Client: How does a binder grip a site that combines a strand edge, a hydrophobic patch and polar, partly acidic helices? The target is a putative quinol monooxygenase from Streptomyces.

Target sequence: MTGGFALIARFELRDEAAADAFDALVDQMLADIKIHEPAALAYIVHTIPDEPMSRVFYELYEDQAAFDRHQEQRHAQCFLTEAEQHISALRVTFLHPDAGKCPTGI

Starting minibinder: QSFSFDEEDIKEIRKLPMLNESGEPVMTNLTLEFKDGSTMYVNYNKPDGRLSISIESDGKSITYHFNIDDPNLSVEKIRKLLEQ

Backbone model:
């Protein structure tokens, strides 16, 4: 297997207050990803129209090793530890990039 | 390098399972906070058995890597792995 390593993570949040707190934690983690993880090629947080307590992360890494290194970063570990109280469900779908156009400036 | 602990040393355990669309766990994130202030972060990627255990104390961190096939990873299993 060559090329990128990707995943979609879908978070369900307990209520609106939990969603607001979760979003603040995400902002903190994103700042650190931008500084420290050039091998995280995309890390895009989505809201879903009409689902105010749902969030979807699209993550694209250079390879599986880059994803493993992300999991081991203090900012990633602290995020999941602090966010856990706000999350009612977390689903992950692993993806193998096949074809497409890479984001260049989101 | 080795790390040992007893269950009495643990102050709090947080577990965040990450499920596939069928509801089966594909990753598990576990955090153990110890009474002495240290923290253990466990990331287990079940399909291929990749396990990392990071131990943070006083701003310093060490990470251990294992490859295991254990569908029901437990604190006792973690303790035994670290004693090796």
């Amino acid at each position: 297997m060559t090329g990128g390593f990707a995943l979609i993570a879908r978070f369900e949040l307990r209520d609106e207050a939990a969603a607001d707190a979760f979003d603040a934690l995400v902002d903190q983690m994103l700042a650190d990803i931008k500084i420290h993880e050039p091998a995280a090629l995309a890390y895009i947080v989505h809201t879903i129209p009409d689902e105010p307590m749902s969030r979807v992360f699209y993550e694209l890494y250079e390879d599986q090793a880059a994803f493993d290194r992300h999991q081991e970063q203090r900012h990633a570990q602290c995020f999941l530890t602090e966010a856990e109280q706000h999350i009612s469900a977390l689903r992950v779908t692993f993806l193998h990039p096949d074809a497409g156009k890479c984001p260049t400036g989101i | 390098q080795s790390f040992s602990f007893d269950e009495e040393d643990i102050k709090e355990i947080r577990k965040l399972p990450m499920l596939n669309e069928s509801g089966e766990p594909v990753m598990t994130n576990l955090t153990l906070e110890f009474k002495d202030g240290s923290t253990m972060y466990v990331n287990y990627n079940k399909p291929d058995g990749r396990l990392s255990i990071s131990i943070e104390s006083d701003g310093k961190s060490i990470t251990y890597h294992f490859n295991i096939d254990d569908p029901n990873l437990s604190v006792e299993k973690i303790r035994k792995l670290l004693e090796q």

Consultant: All structures and effects discussed here come from computational prediction rather than measurement. Each round mutates the parent sequence, the best design so far. Mutated residues are the binder's, and their contact partners are the target's.

Client: Leu19 pairs its backbone with target Leu90 and Val92, Tyr41 touches Gln77, and Arg50 touches Gln64 and salt-bridges Asp68. Would L19Q+Y41L+R50L bind better or worse?

Consultant: Far worse, by prediction. No reliable pose emerges, and no single mutation can be blamed.

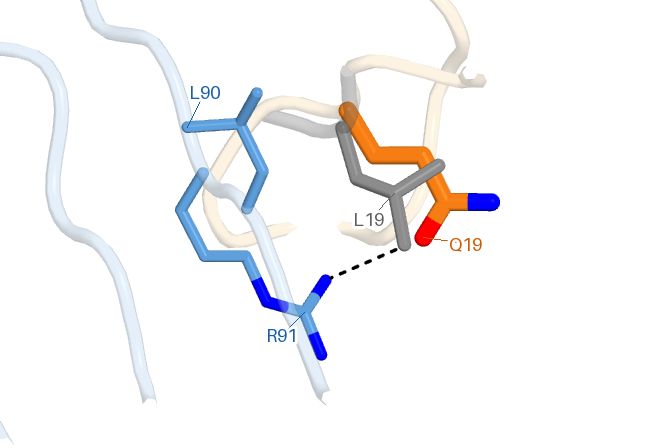
L19Q near target Leu90 and Arg91, with the old side chain gray, the new one orange and target residues blue. These views use one predicted model apiece and draw its polar contacts as dashes; the text counts only contacts that most of the models share.

Client: What happens with Y41I, replacing the ring against target Gln77?

Consultant: Predicted binding deteriorates. Isoleucine still touches Gln77, but binder Asn45 loses its hydrogen bond to Gln71. A flat ring may seat the sheet better than a branched side chain.

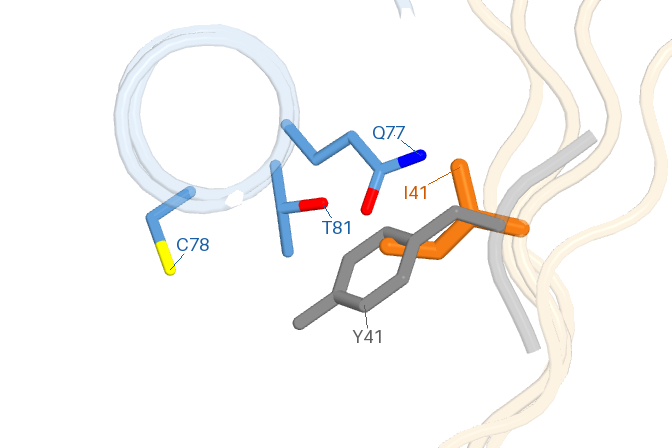
Y41I beside target Gln77, Cys78 and Thr81.

Client: Leu16 nestles among target Leu80, Glu84, Ile87 and Leu90. Is L16F a stronger or weaker candidate?

Consultant: Much weaker, as modelled. Phenylalanine misses Leu80, as does binder Asn29 now. The ring probably fits this hollow poorly.

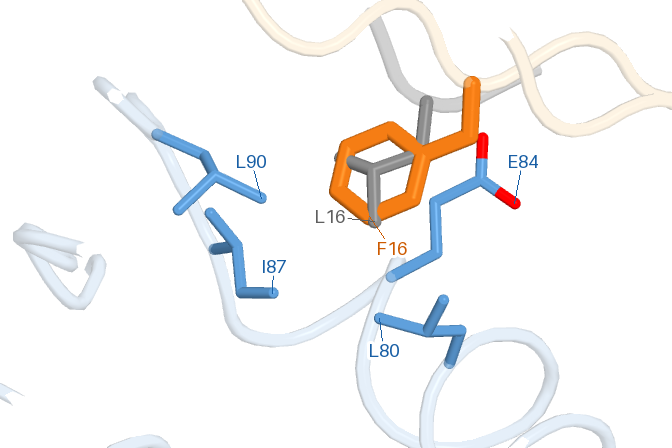
L16F among target Leu80, Glu84, Ile87 and Leu90.

Client: Say R50H replaces the arginine contacting target Gln64 and Asp68. Gain, loss or no real change?

Consultant: A predicted loss. Histidine touches Asp68 without the salt bridge, and new contacts elsewhere apparently cannot replace that charge pairing.

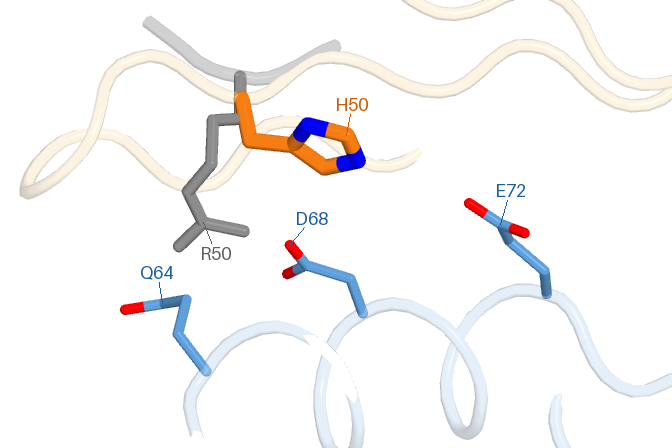
R50H near target Gln64, Asp68 and Glu72.

Client: Gly23, in a loop, only grazes target Arg91. Is G23A better or worse?

Consultant: Far worse in the prediction, with no dependable pose. The contacts don't explain it; perhaps the loop needs backbone angles that favor glycine.

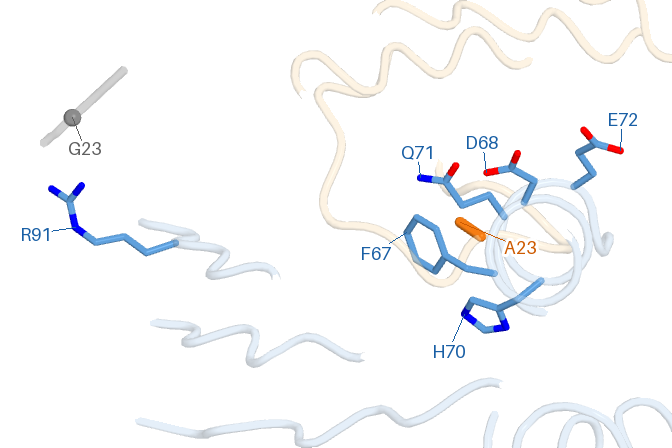
G23A laid onto the parent's pose, with target Phe67, Gln71 and Arg91.

Client: Ser54 hydrogen-bonds to target Gln77. What does S54A do?

Consultant: Binding is expected to deteriorate. Alanine hardly reaches Gln77, and the missing hydroxyl is the likely cause.

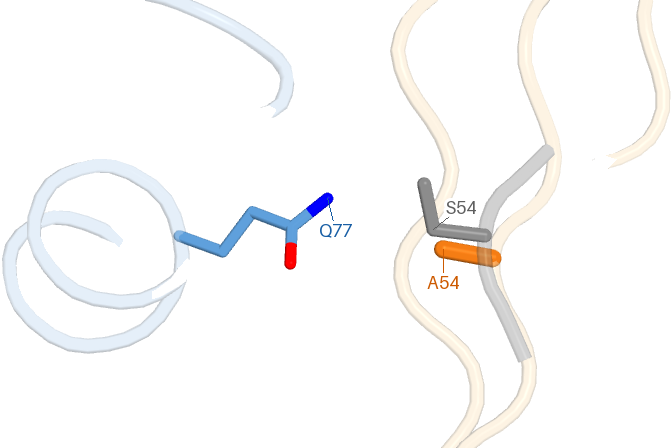
S54A beside target Gln77.

Client: Arg14 skims target Thr81 and Glu84, Leu30 has no steady partner, and Tyr41 meets Gln77. Is R14K+L30I+Y41F stronger or weaker?

Consultant: Stronger, the prediction suggests, and it becomes the parent sequence. Lys14 rests against Thr81 and Glu84 and hydrogen-bonds to the Thr81 backbone. Phe41 retains Gln77, while Ile30 stays outside the interface. Lysine's contacts may help, but its contribution isn't isolated.

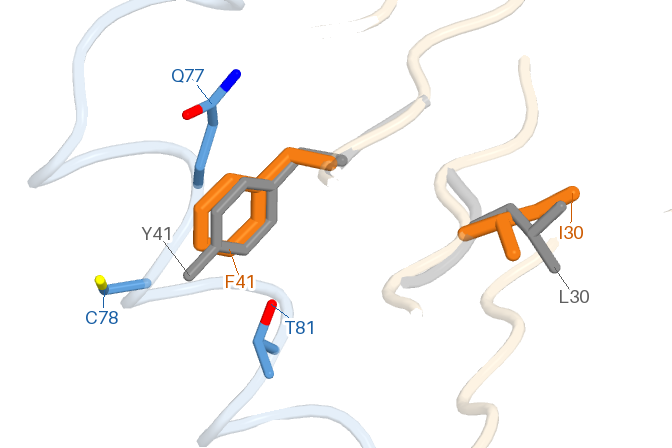
Y41F and L30I, with target Gln77, Cys78 and Thr81.

Client: Glu33 brushes target Thr81, Phe41 touches Gln77, and Asn45 hydrogen-bonds to Gln71. Gain or loss with E33Q+F41I+N45D?

Consultant: A large computed loss. Gln33 and Ile41 keep similar contacts, but Asp45 disengages and hydrophobic packing thins elsewhere. Target Asp68 may repel the aspartate, and isoleucine at 41 is already suspect.

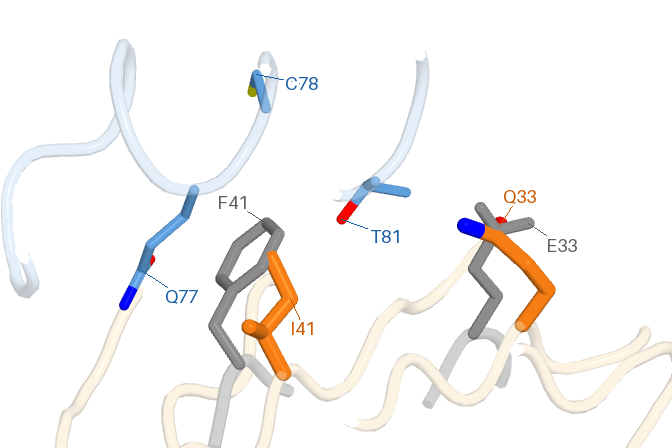
F41I and E33Q, with target Gln77, Cys78 and Thr81.

Client: Glu21 lightly touches target Arg91 and Thr93, Gly23 grazes Arg91, and Glu33 brushes Thr81. Would E21Y+G23I+E33D bind better or worse?

Consultant: Far worse, as predicted, and without a trustworthy pose. Losing the loop glycine may again contribute.

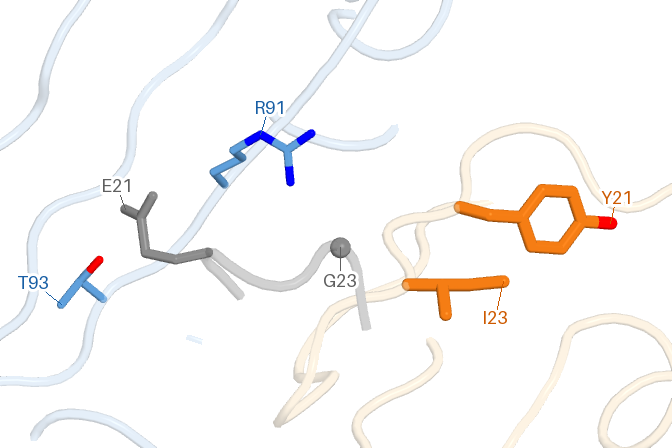
E21Y and G23I laid onto the parent's pose, near target Arg91 and Thr93.

Client: What happens with N45R, at the third-strand asparagine bonded to target Gln71?

Consultant: Predicted binding improves, and this becomes the parent sequence. Arg45 keeps a bond to Gln71 and salt-bridges Asp68. Binder Arg50 also gains a bridge to Glu72, and binder Asp48 a hydrogen bond to Gln64. A long, positive side chain seems to suit this acidic helix.

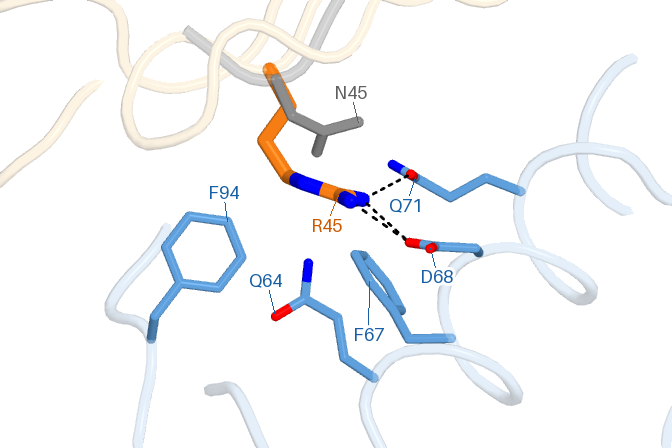
N45R with target Gln64, Phe67, Asp68, Gln71 and Phe94.

Client: Lys14 touches target Thr81 and Glu84 and bonds to the Thr81 backbone. Is K14V stronger or weaker?

Consultant: Weaker, as modelled. Valine touches both but its side chain cannot donate that hydrogen bond, which plausibly matters. Binder Val26 and Met27 also lose some packing.

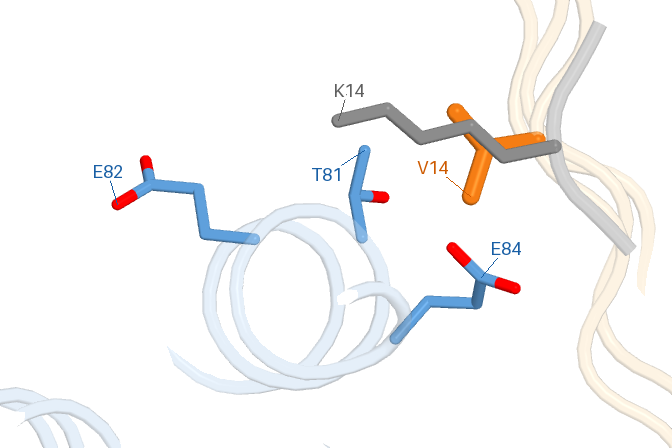
K14V beside target Thr81, Glu82 and Glu84.

Client: Asn29 rests on target Leu80, while Gly23 and Glu33 just skim Arg91 and Thr81, respectively. Gain or loss with G23W+N29W+E33H?

Consultant: A predicted loss. Trp23 leans on Arg91, Trp29 adds Gln77 contact and a bond to Thr81, and His33 stays marginal. However, binder Val26 loses Phe94 and Met27 loses Val92, so added bulk may unseat existing packing.

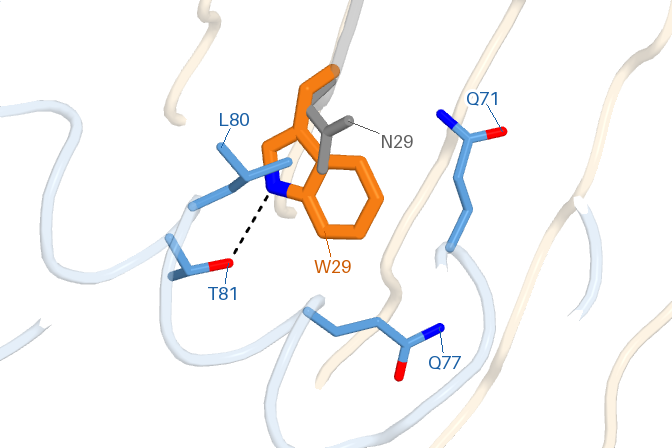
N29W among target Gln71, Gln77, Leu80 and Thr81.

Client: Would N29H, at that same second-strand position over target Leu80, be better or worse?

Consultant: Better, by prediction, and it is carried forward. His29 keeps Leu80 while touching and hydrogen-bonding Gln77, which binder Asn43 now bonds too. A compact polar ring seems to suit this boundary between greasy and polar surface.

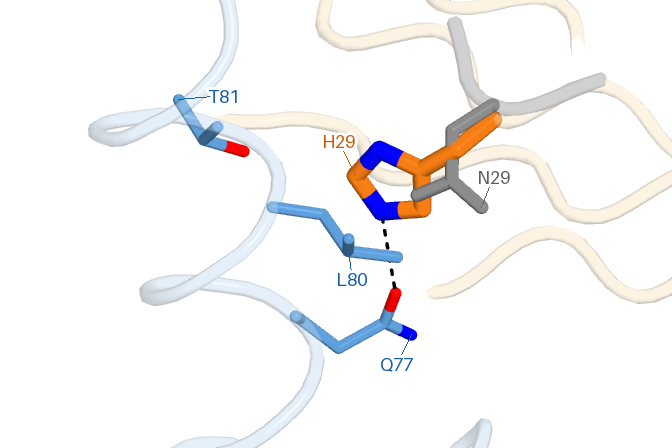
N29H with target Gln77, Leu80 and Thr81.

Client: Met18 touches target Leu90 and Val92, Asn20's backbone bonds to Arg91, and His65 bonds to Glu72. What happens with M18F+N20D+H65R?

Consultant: Computed binding stays about level, so the parent sequence stands. Phe18 adds Leu80, Asp20 keeps the backbone bond, and Arg65 salt-bridges Glu72. The mutations could be neutral or could offset one another.

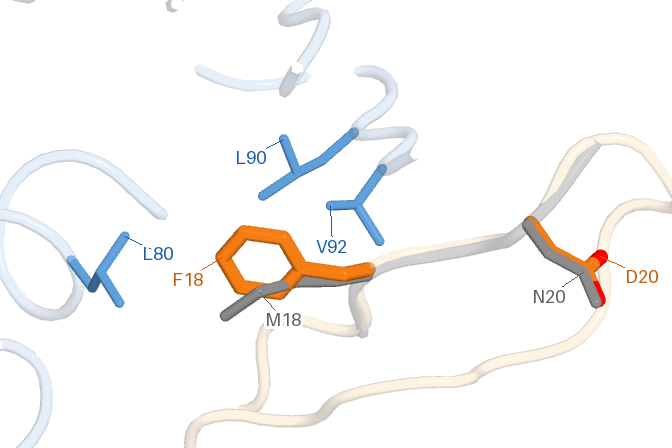
M18F and N20D, with target Leu80, Leu90 and Val92.

Client: Asn20 bonds to target Arg91, Gly23 grazes it, and Met27 lies against Phe67, Val92 and Phe94. Is N20F+G23D+M27W stronger or weaker?

Consultant: Far weaker in the prediction. Phe20 and Asp23 make no lasting contact, Trp27 trades Phe67 for Leu80 and Leu90, and binder Leu19 loses its backbone bond to Val92. Either the bulk or the altered loop could disturb strand pairing.

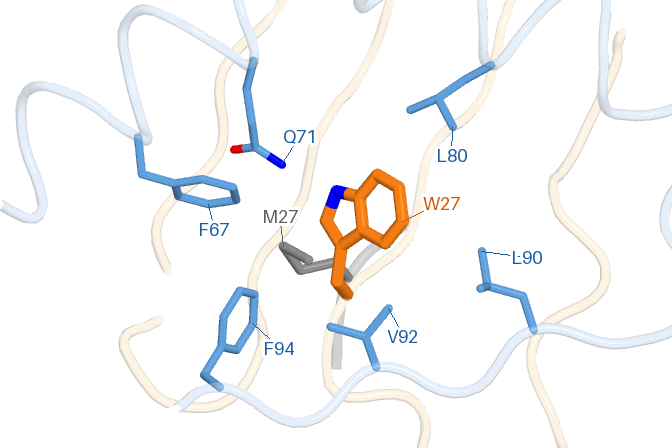
M27W among target Phe67, Leu80, Leu90, Val92 and Phe94.

Client: Leu16 touches target Leu80, Ile87 and Leu90, Glu21 skims Arg91 and Thr93, and Met27 covers Phe67, Val92 and Phe94. Gain or loss with L16V+E21K+M27I?

Consultant: An expected loss. Val16 picks up Glu84 but misses Ile87 and Leu90, Ile27 misses Val92, and Lys21 has no steady partner. The branched replacements probably lack reach.

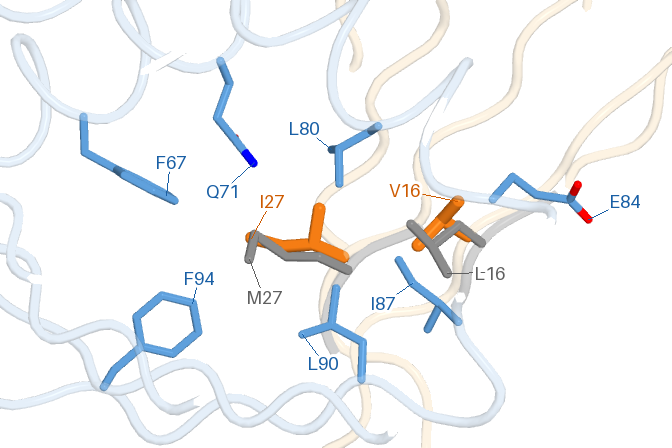
L16V and M27I, with target Phe67, Leu80, Glu84, Ile87, Leu90 and Phe94.

Client: Asn20 bonds to target Arg91, Ser52 touches Glu72, and Ser54 now only brushes Gln77. Would N20W+S52N+S54E bind better or worse?

Consultant: Far worse, as computed. The pose is too uncertain for contacts to explain why.

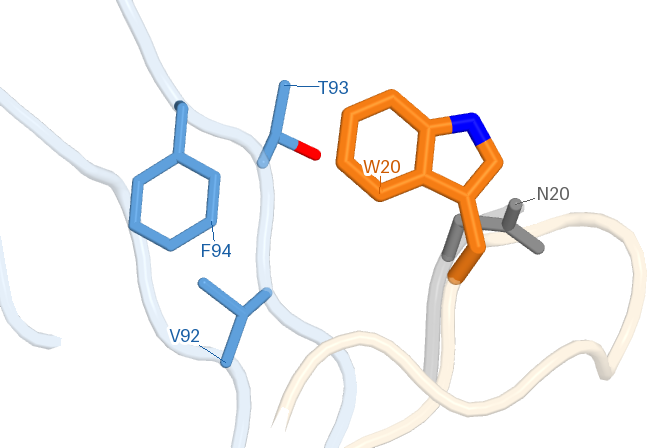
N20W near target Val92, Thr93 and Phe94.

Client: Which design is best overall?

Consultant: The one carrying R14K+N29H+L30I+Y41F+N45R, predicted to be far better than the start, with a confidently modelled interface.

Final sequence: QSFSFDEEDIKEIKKLPMLNESGEPVMTHITLEFKDGSTMFVNYRKPDGRLSISIESDGKSITYHFNIDDPNLSVEKIRKLLEQ

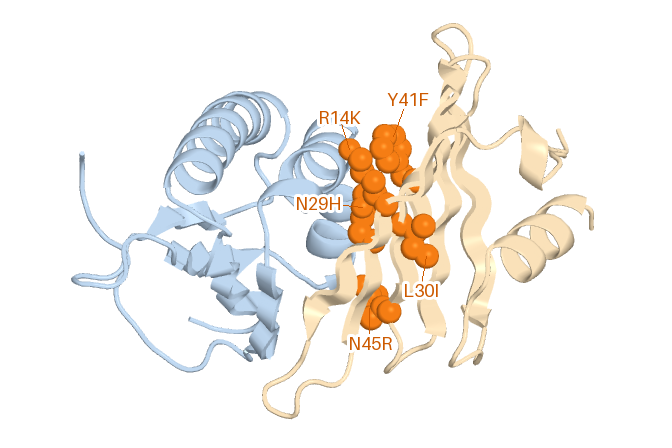
The final complex, with the target pale blue, the binder pale orange and the changed side chains as orange spheres.

Client: What does this target want from a binder?

Consultant: The predictions favor backbone pairing between binder Leu19 and target Leu90 and Val92, with binder Leu16, Met18, Val26 and Met27 covering the neighboring hydrophobic patch. Along target Gln77 to Glu84, they favor a binder with lysine at 14, histidine at 29 and an aromatic ring at 41, with serine preferred to alanine at 54. Opposite target Asp68 and Glu72, they favor long, positive side chains, supplied by binder Arg45 and Arg50.

They disfavor phenylalanine at binder position 16, valine at 14, isoleucine at 41 and giving up the salt bridge at 50. Every variant lacking binder Gly23 or Met27 also fares worse, although only G23A is tested alone. Extra contacts from bulky side chains bring no predicted benefit here when existing packing or strand pairing is lost.